Mutating a minibinder against a cyclophilin TM1367-like protein

The target is a cyclophilin TM1367-like domain-containing protein, possibly just one domain of it.

Target sequence: MKIRITAGTVSVEAELASTPCAGAVAGVLPVTTSPNEWGDEFYFEVPVHMPLDNTATREVKAGDIGYWPPGNAVAIFFGPTPLSTGQDPVPASEVNIIGRITSDPGSLRNARGAGSIRLEPET

Starting binder: SEEKRRELISLLKRLYKLVKAVGGDLNNLPHRYGAKTLIEDMYKVVGKDSPLGKEVKELEEKFEKAKSKREAEELVEEFMEKLENQ

Backbone model:
């Protein structure tokens, strides 16, 4: 499923996977909310309650989109986090991989401090 | 072993860095889960039933009860110092 992510004035294209968790997230779109920041990660709560699945990992790359059960949150990784030892993001704990940014994830660095983030199906 | 001790110290340094990065709320959810993740990694390195595993357990219990950034920093500093002097 193709989606658009808009954080402040920055927009990127992404694709959600076909897993049950990714499907649950797709089912609540569009969403507009205030993002939380954790280094170069946006995360925000969604009305989705899914356990870790067989995509669960602590190893992510910039551009990965995860679902983080402790916060019932979508997590969007675009660079180092407070747990990173190098340039790759490191999540606080395991996330389900639910999608990936298909455009330039680095552009989201220009959206840090944004008051809103919106995820919506691509038109 | 010396290798396990070195790995434990490395994980404690990462925990210290995480605690120092707390910009506001010590109960910030990613910081709490990040700390939990590092402690779980410490157990994987040393084993829960080992003497060092008992030390990690003491740290975990005190860390969960810490009420300030400074208190959490001191707990990690004290454990690192103990390990370096053994």
């Amino acid at each position: 499923m193709k989606i658009r992510i808009t954080a402040g004035t920055v927009s990127v294209e992404a694709e959600l996977a076909s897993t049950p968790c990714a499907g649950a997230v797709a089912g609540v779109l569009p969403v507009t909310t205030s993002p939380n920041e954790w280094g170069d990660e946006f995360y925000f709560e969604v009305p989705v309650h899914m356990p870790l699945d067989n995509t669960a990992t602590r190893e992510v790359k910039a551009g990965d989109i995860g679902y983080w059960p402790p916060g019932n949150a979508v997590a969007i990784f675009f660079g180092p986090t407070p747990l990173s030892t190098g340039q790759d993001p490191v999540p606080a704990s395991e996330v389900n991989i639910i999608g990936r940014i298909t455009s330039d994830p680095g552009s989201l660095r220009n959206a840090r401090g944004a008051g809103s983030i919106r995820l919506e199906p691509e038109t | 072993s010396e290798e396990k001790r070195r790995e434990l110290i490395s994980l404690l340094k990462r925990l210290y860095k995480l605690v120092k990065a707390v910009g506001g709320d010590l109960n910030n959810l990613p910081h709490r889960y990040g700390a939990k993740t590092l402690i779980e990694d410490m157990y994987k390195v040393v084993g829960k039933d080992s003497p060092l595993g008992k030390e990690v357990k003491e740290l975990e219990e005190k860390f969960e009860k810490a009420k300030s950034k400074r208190e959490a920093e001191e707990l990690v500093e004290e454990f690192m110092e103990k390990l370096e002097n053994q």

All structures and binding effects described here are computed predictions, and none has been measured.

Q: What does R14V+Y33F+T37N do to the starting binder, our first incumbent?

A: The mutant comes out far behind in the prediction. In the incumbent, binder R14 hydrogen-bonds to the backbone of target L83 and rests against T85. Binder Y33 lies on the target's W68 and P70, and binder T37 hydrogen-bonds to the backbone of target A92. Valine cannot replace arginine's bond, but the mutant has no reliable modelled placement, so the cause is uncertain.

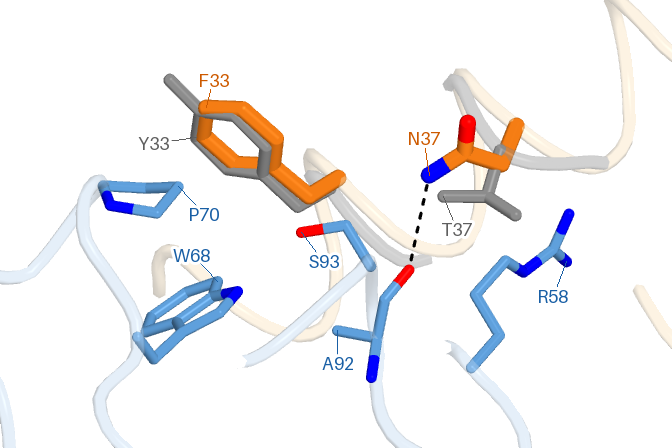
Y33F and T37N near target R58, W68, P70, A92 and S93, with old side chains gray, new ones orange and target residues blue. Dashes in these pictures mark polar contacts in a single prediction; the discussion ignores those that don't recur across predictions.

Q: How does L18M+L38N fare?

A: It ranks lower. Both binder leucines sit against target L83. M18 keeps that contact and also reaches the target's W38 and P82, but polar N38 only grazes L83. Binder R14 also loses its backbone bond and ends up near the like-charged target R58. These setbacks plausibly outweigh methionine's extra reach.

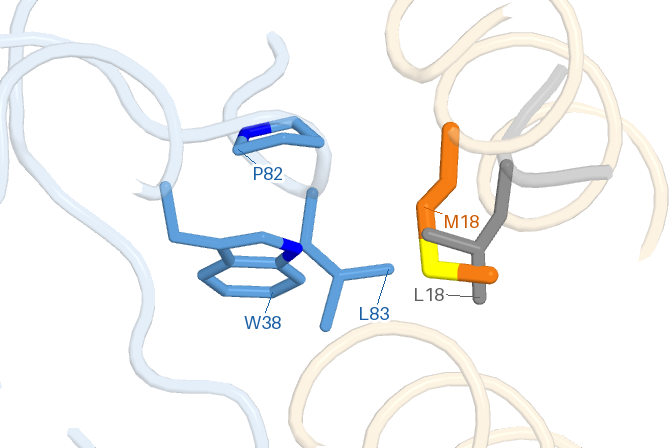
L18M beside target W38, P82 and L83.

Q: What about L29I+P30M+Y33L?

A: The predicted effect is strongly negative. Binder L29, P30 and Y33 all meet target W68, and P30 also nestles against the target's W38 and Y43. The replacements are hydrophobic, which suggests that this aromatic patch needs shape as well as oiliness, though no dependable bound structure emerges to confirm it.

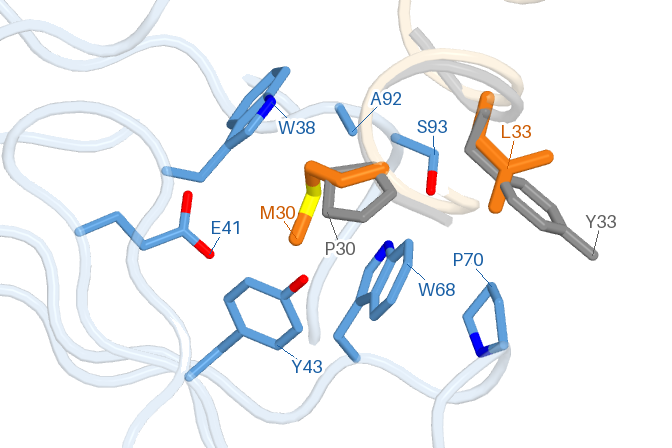
P30M and Y33L among target W38, Y43, W68 and P70.

Q: Where does L38F+D41N land?

A: Far behind in the prediction, with its position on the target unresolved. The mutations put a bulky ring where binder L38 meets target L83, and remove the charge that lets binder D41 form a salt bridge with target R58. Either could be responsible.

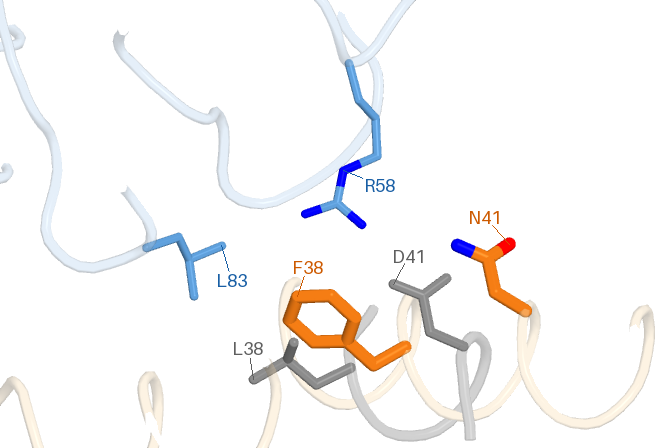
L38F and D41N with target R58 and L83.

Q: What happens with A21S+Y33E+D49N?

A: This mutant ranks higher and becomes the incumbent. Binder S21 brushes target P82, where alanine made no steady contact. E33 lies against target W68 and P70 as tyrosine did, presumably using the nonpolar stem of its side chain. Binder position 49 has no lasting target contact before or after. These small differences do not clearly explain the gain, and no single mutation can claim it.

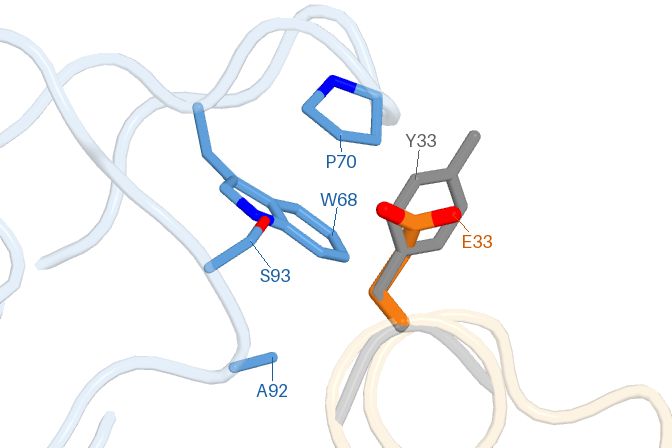
Y33E next to target W68, P70, A92 and S93.

Q: Starting from that incumbent, what does P30L+E33M+G34S do?

A: It is predicted to impair binding severely, and no trustworthy pose is found. Besides altering both binder P30 and E33 at the aromatic patch, it adds a side chain at G34, which skims target L83 and A92. Crowding there is one possible cause.

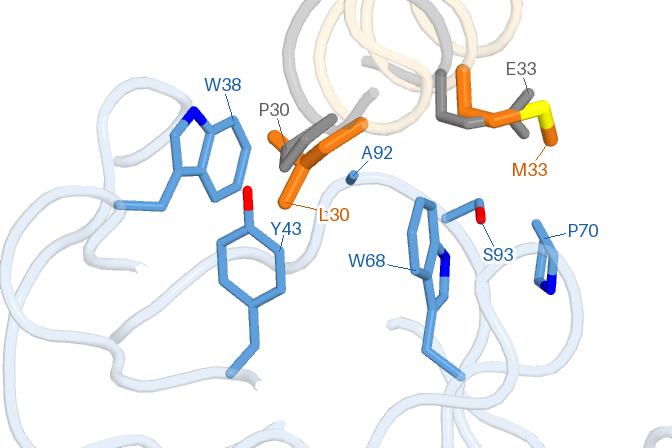
P30L and E33M near target W38, Y43, W68 and P70.

Q: How does S21A+T37L+K44M compare?

A: It ranks much lower. Methionine removes the positive charge of binder K44 near target R58, which should ease repulsion. However, L37 has no hydroxyl to bond with the backbone of target A92, and A21 undoes the serine beside target P82. The lost hydroxyl is a reasonable suspect, although the mutant cannot be placed with confidence.

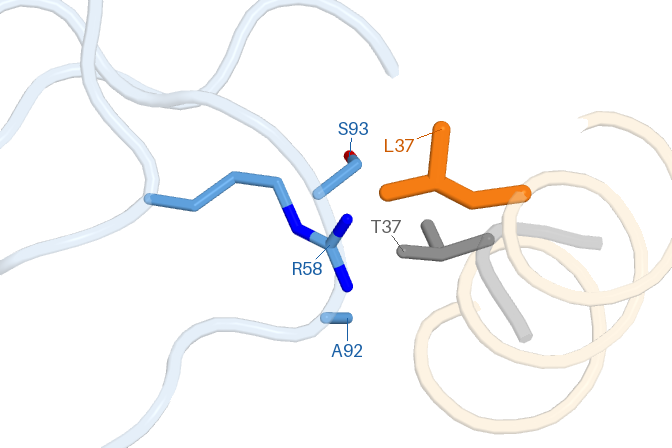
T37L alongside target R58, A92 and S93.

Q: And N28Y+P30E?

A: The pair is expected to hurt a great deal, and the modelled pose is unreliable. Binder N28, in a loop, only just reaches target W38 and Y43, while P30 sits firmly against them. A charged glutamate is probably a poor substitute for proline among these rings, though the bulky tyrosine may contribute too.

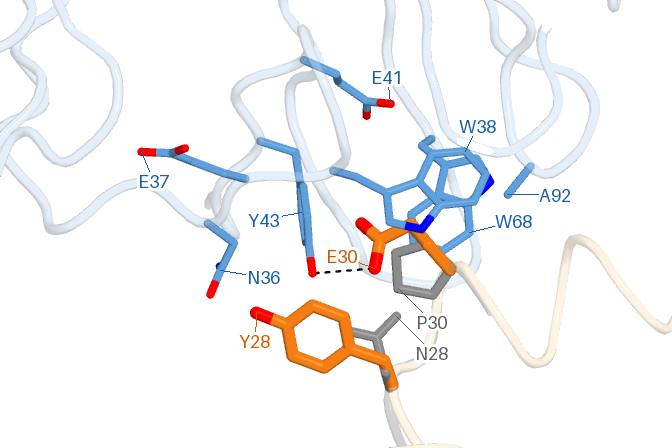
P30E and N28Y around target W38, Y43 and W68.

Q: What is the effect of L29M+P30T?

A: The prediction puts it far behind. In the incumbent, binder L29 covers target W68 and P70, whereas M29 keeps only P70. Binder T30 still meets target W38 and makes a hydrogen bond to Y43, but gives up proline's contact with W68. The new bond apparently cannot make up for both positions leaving that tryptophan.

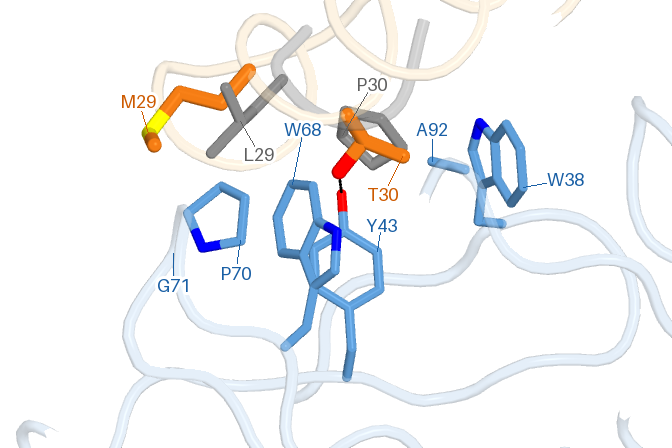
P30T and L29M with target W38, Y43, W68 and P70.

Q: How about H31F+E73M?

A: It comes out ahead in the prediction and takes over as incumbent, keeping the earlier A21S+Y33E+D49N. Binder F31 makes only glancing contact with target W38, just as histidine did. Position 73, on the binder's fourth helix, has no steady target contact in either form. The contacts at these positions leave the improvement unexplained.

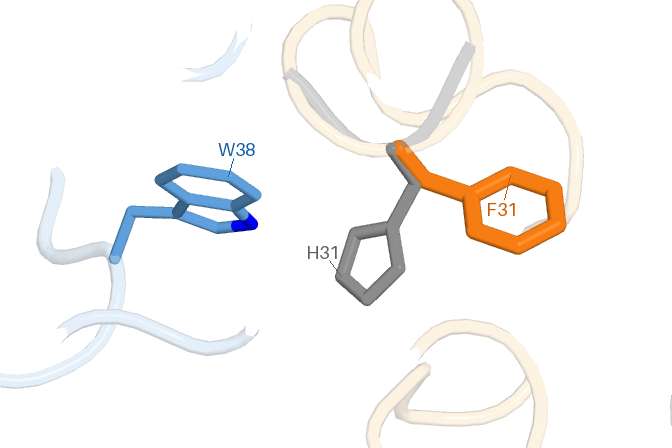
H31F beside target W38.

Q: Against this incumbent, where does R14F+D41Q rank?

A: Much lower. Binder F14 still leans on target T85 but cannot hydrogen-bond to the L83 backbone, and Q41 trades the salt bridge with target R58 for a faint touch. Elsewhere, binder L38 loses target L83, while T37 meets R58 and K44 moves away from it. Losing both polar anchors probably outweighs the relief from repulsion.

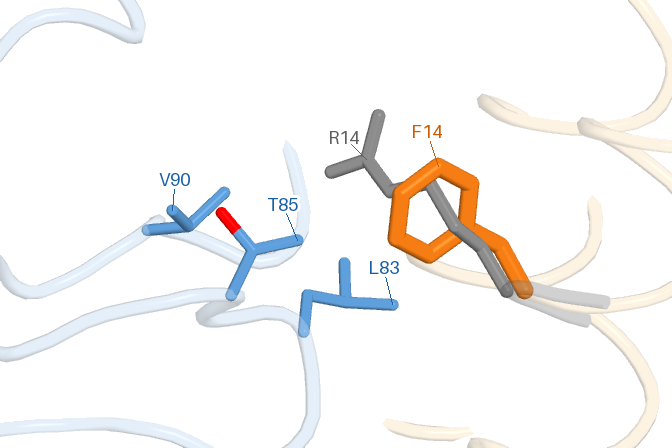
R14F near target L83, T85 and V90.

Q: What does R14Q+L29I+L38V change?

A: The predicted effect is about neutral, so the incumbent stays. Binder Q14 preserves the hydrogen bond to the backbone of target L83, and rests on L83 instead of T85. Binder I29 keeps target W68 but loses P70, the shorter V38 hardly reaches L83, and T37 gains contact with target R58. This suggests that the bond from position 14 matters more than arginine's charge, and that modest changes to the two leucines can be tolerated.

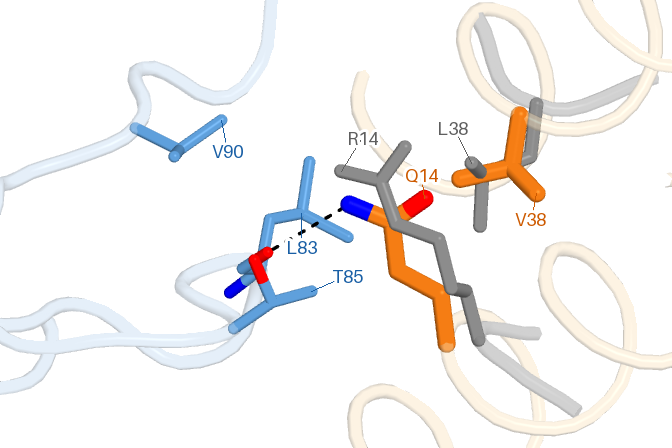
R14Q and L38V with target L83, T85 and V90.

Q: What comes of R14N+L18Y+S21Y?

A: The mutant is expected to hurt binding badly and has no convincing pose. In the incumbent, these positions on the binder's first helix line a target loop, with R14 and L18 at L83 and S21 now settled against P82. Asparagine may be too short for the backbone bond that arginine and glutamine make, and two tyrosines may be too bulky.

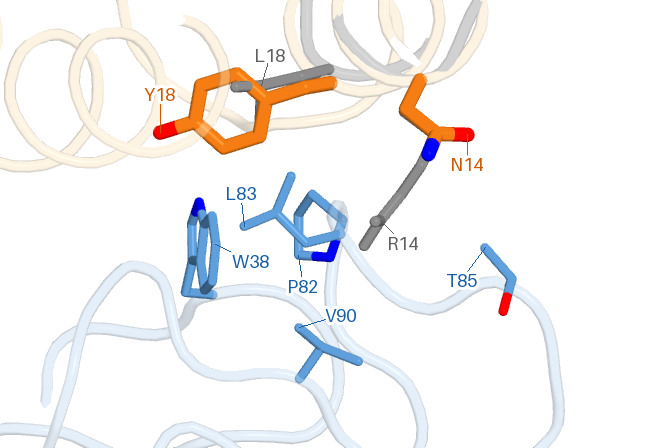
L18Y and R14N laid onto the earlier design's pose, near target W38, P82, L83 and T85.

Q: How does L18K+L29F+E33V do?

A: It falls far behind in the prediction. Binder K18 brings a charge to the spot where leucine meets the nonpolar target L83, while F29 and V33 reshape the surface facing target W68 and P70. Any of these could spoil the fit, and the modelled placement is too uncertain to say which.

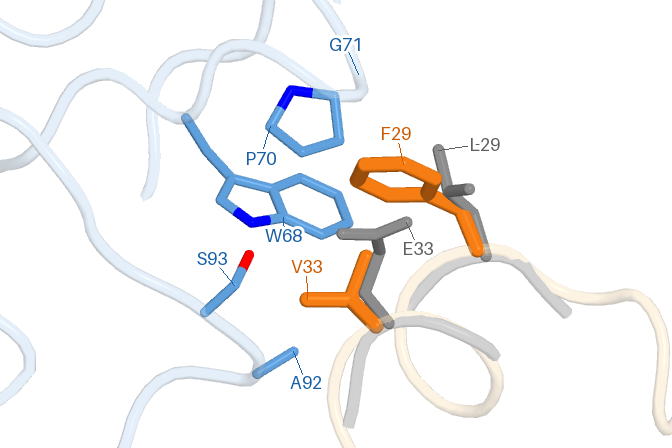
L29F and E33V laid onto the earlier design's pose, beside target W68 and P70.

Q: What does the prediction make of P30M+E33I?

A: The effect is strongly negative. Binder M30 retains proline's contacts with target W38, Y43 and W68 and adds A92. Binder I33 keeps W68 but swaps P70 for A92, and L29 loses P70 as well. Leaving target P70 uncovered may be costly, as may replacing a rigid proline with a flexible chain. Extra contacts evidently need not mean a better fit.

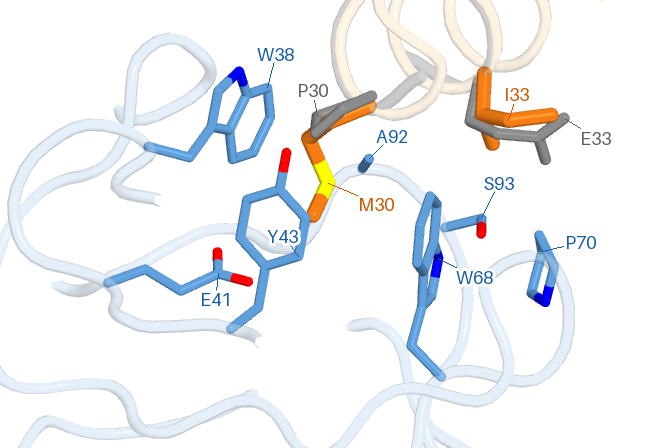
P30M and E33I among target W38, Y43, W68, P70 and A92.

Q: Where does P30A+D41I end up?

A: It ranks far lower. The small binder A30 reaches target W38 but no longer Y43 or W68, and I41 abandons the salt bridge with target R58. Binder E33 picks up contact with target A92 and a hydrogen bond to S93, and T37 meets R58, but these gains appear too small to offset the losses.

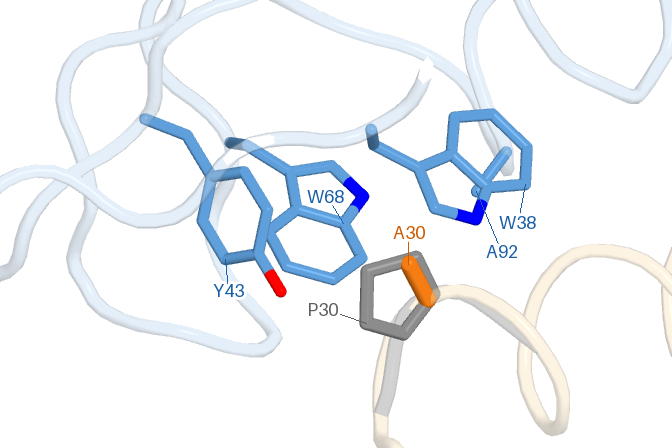
P30A with target W38, Y43, W68 and A92.

Q: What about L29I+G34S+L38Q?

A: This combination is predicted to impair binding sharply, with no credible bound arrangement. Binder I29, at the position facing target W68 and P70, was tolerated in an earlier mutant. Suspicion therefore leans toward S34, which adds bulk near target L83 and A92, or Q38, which offers L83 a polar neighbour in place of leucine.

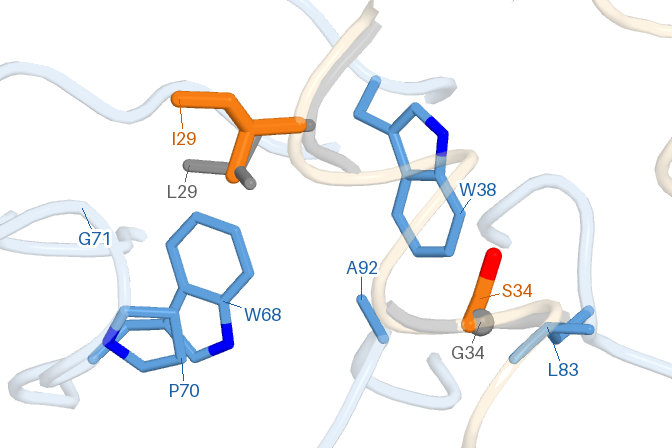
G34S and L29I near target W68, P70, L83 and A92.

Q: How does S21N+L29N fare?

A: It comes out far behind in the prediction. Binder N21 has a weaker touch on target P82 than serine, although L18 now reaches that proline. Binder N29 keeps target W68 and loses P70. The tolerated I29 lost P70 too, so the likelier problems are a polar amide against the tryptophan or the change at position 21.

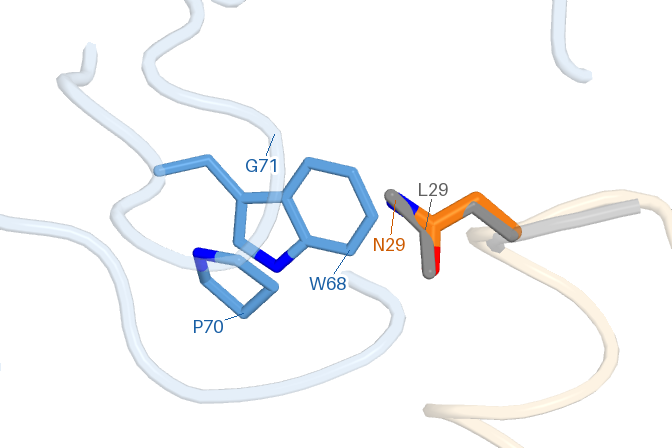
L29N beside target W68, P70 and G71.

The best design overall is the starting binder with A21S+H31F+Y33E+D49N+E73M. It ranks far higher than the start, and its interface is predicted with confidence.

Final binder: SEEKRRELISLLKRLYKLVKSVGGDLNNLPFREGAKTLIEDMYKVVGKNSPLGKEVKELEEKFEKAKSKREAMELVEEFMEKLENQ

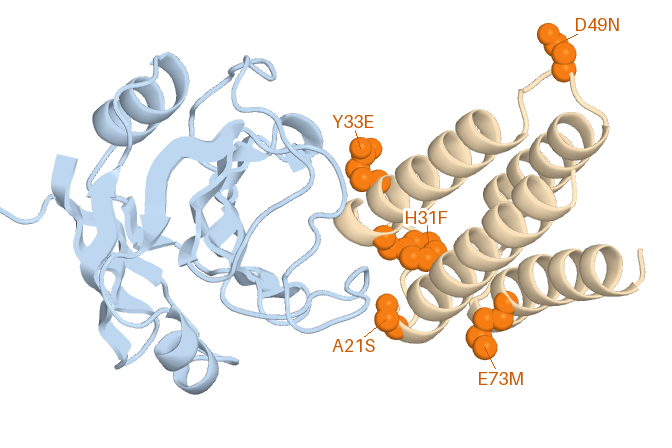
The whole final complex, with the target pale blue, the binder pale orange and the side chains that differ from the start as orange spheres.

So what does this target want? Every mutant combines mutations, so the lessons for single positions are inferences. At the target's W38, Y43, W68 and P70, the predictions favor a compact proline at binder position 30 and a leucine or isoleucine at 29. Every mutant that replaces P30 ranks far lower. Position 33 need not be aromatic: glutamate serves in the best design, while hydrophobic replacements appear only in mutants that rank far lower.

Along the target's P82 to T85 loop, the predictions favor leucine at binder position 18, leucine or perhaps valine at 38, and a small residue such as serine at 21. Position 14 appears to need a long hydrogen-bond donor, arginine or glutamine, for the L83 backbone. They also favor keeping binder T37 for the backbone of target A92, D41 for the salt bridge with target R58, and glycine at 34.

The changes they disfavor are neutralizing binder D41, adding bulky rings at 14, 18, 21, 29 or 38, and putting polar side chains at 18, 29 or 38. Both predicted gains leave the binder's hydrogen bonds, salt bridge and central proline intact.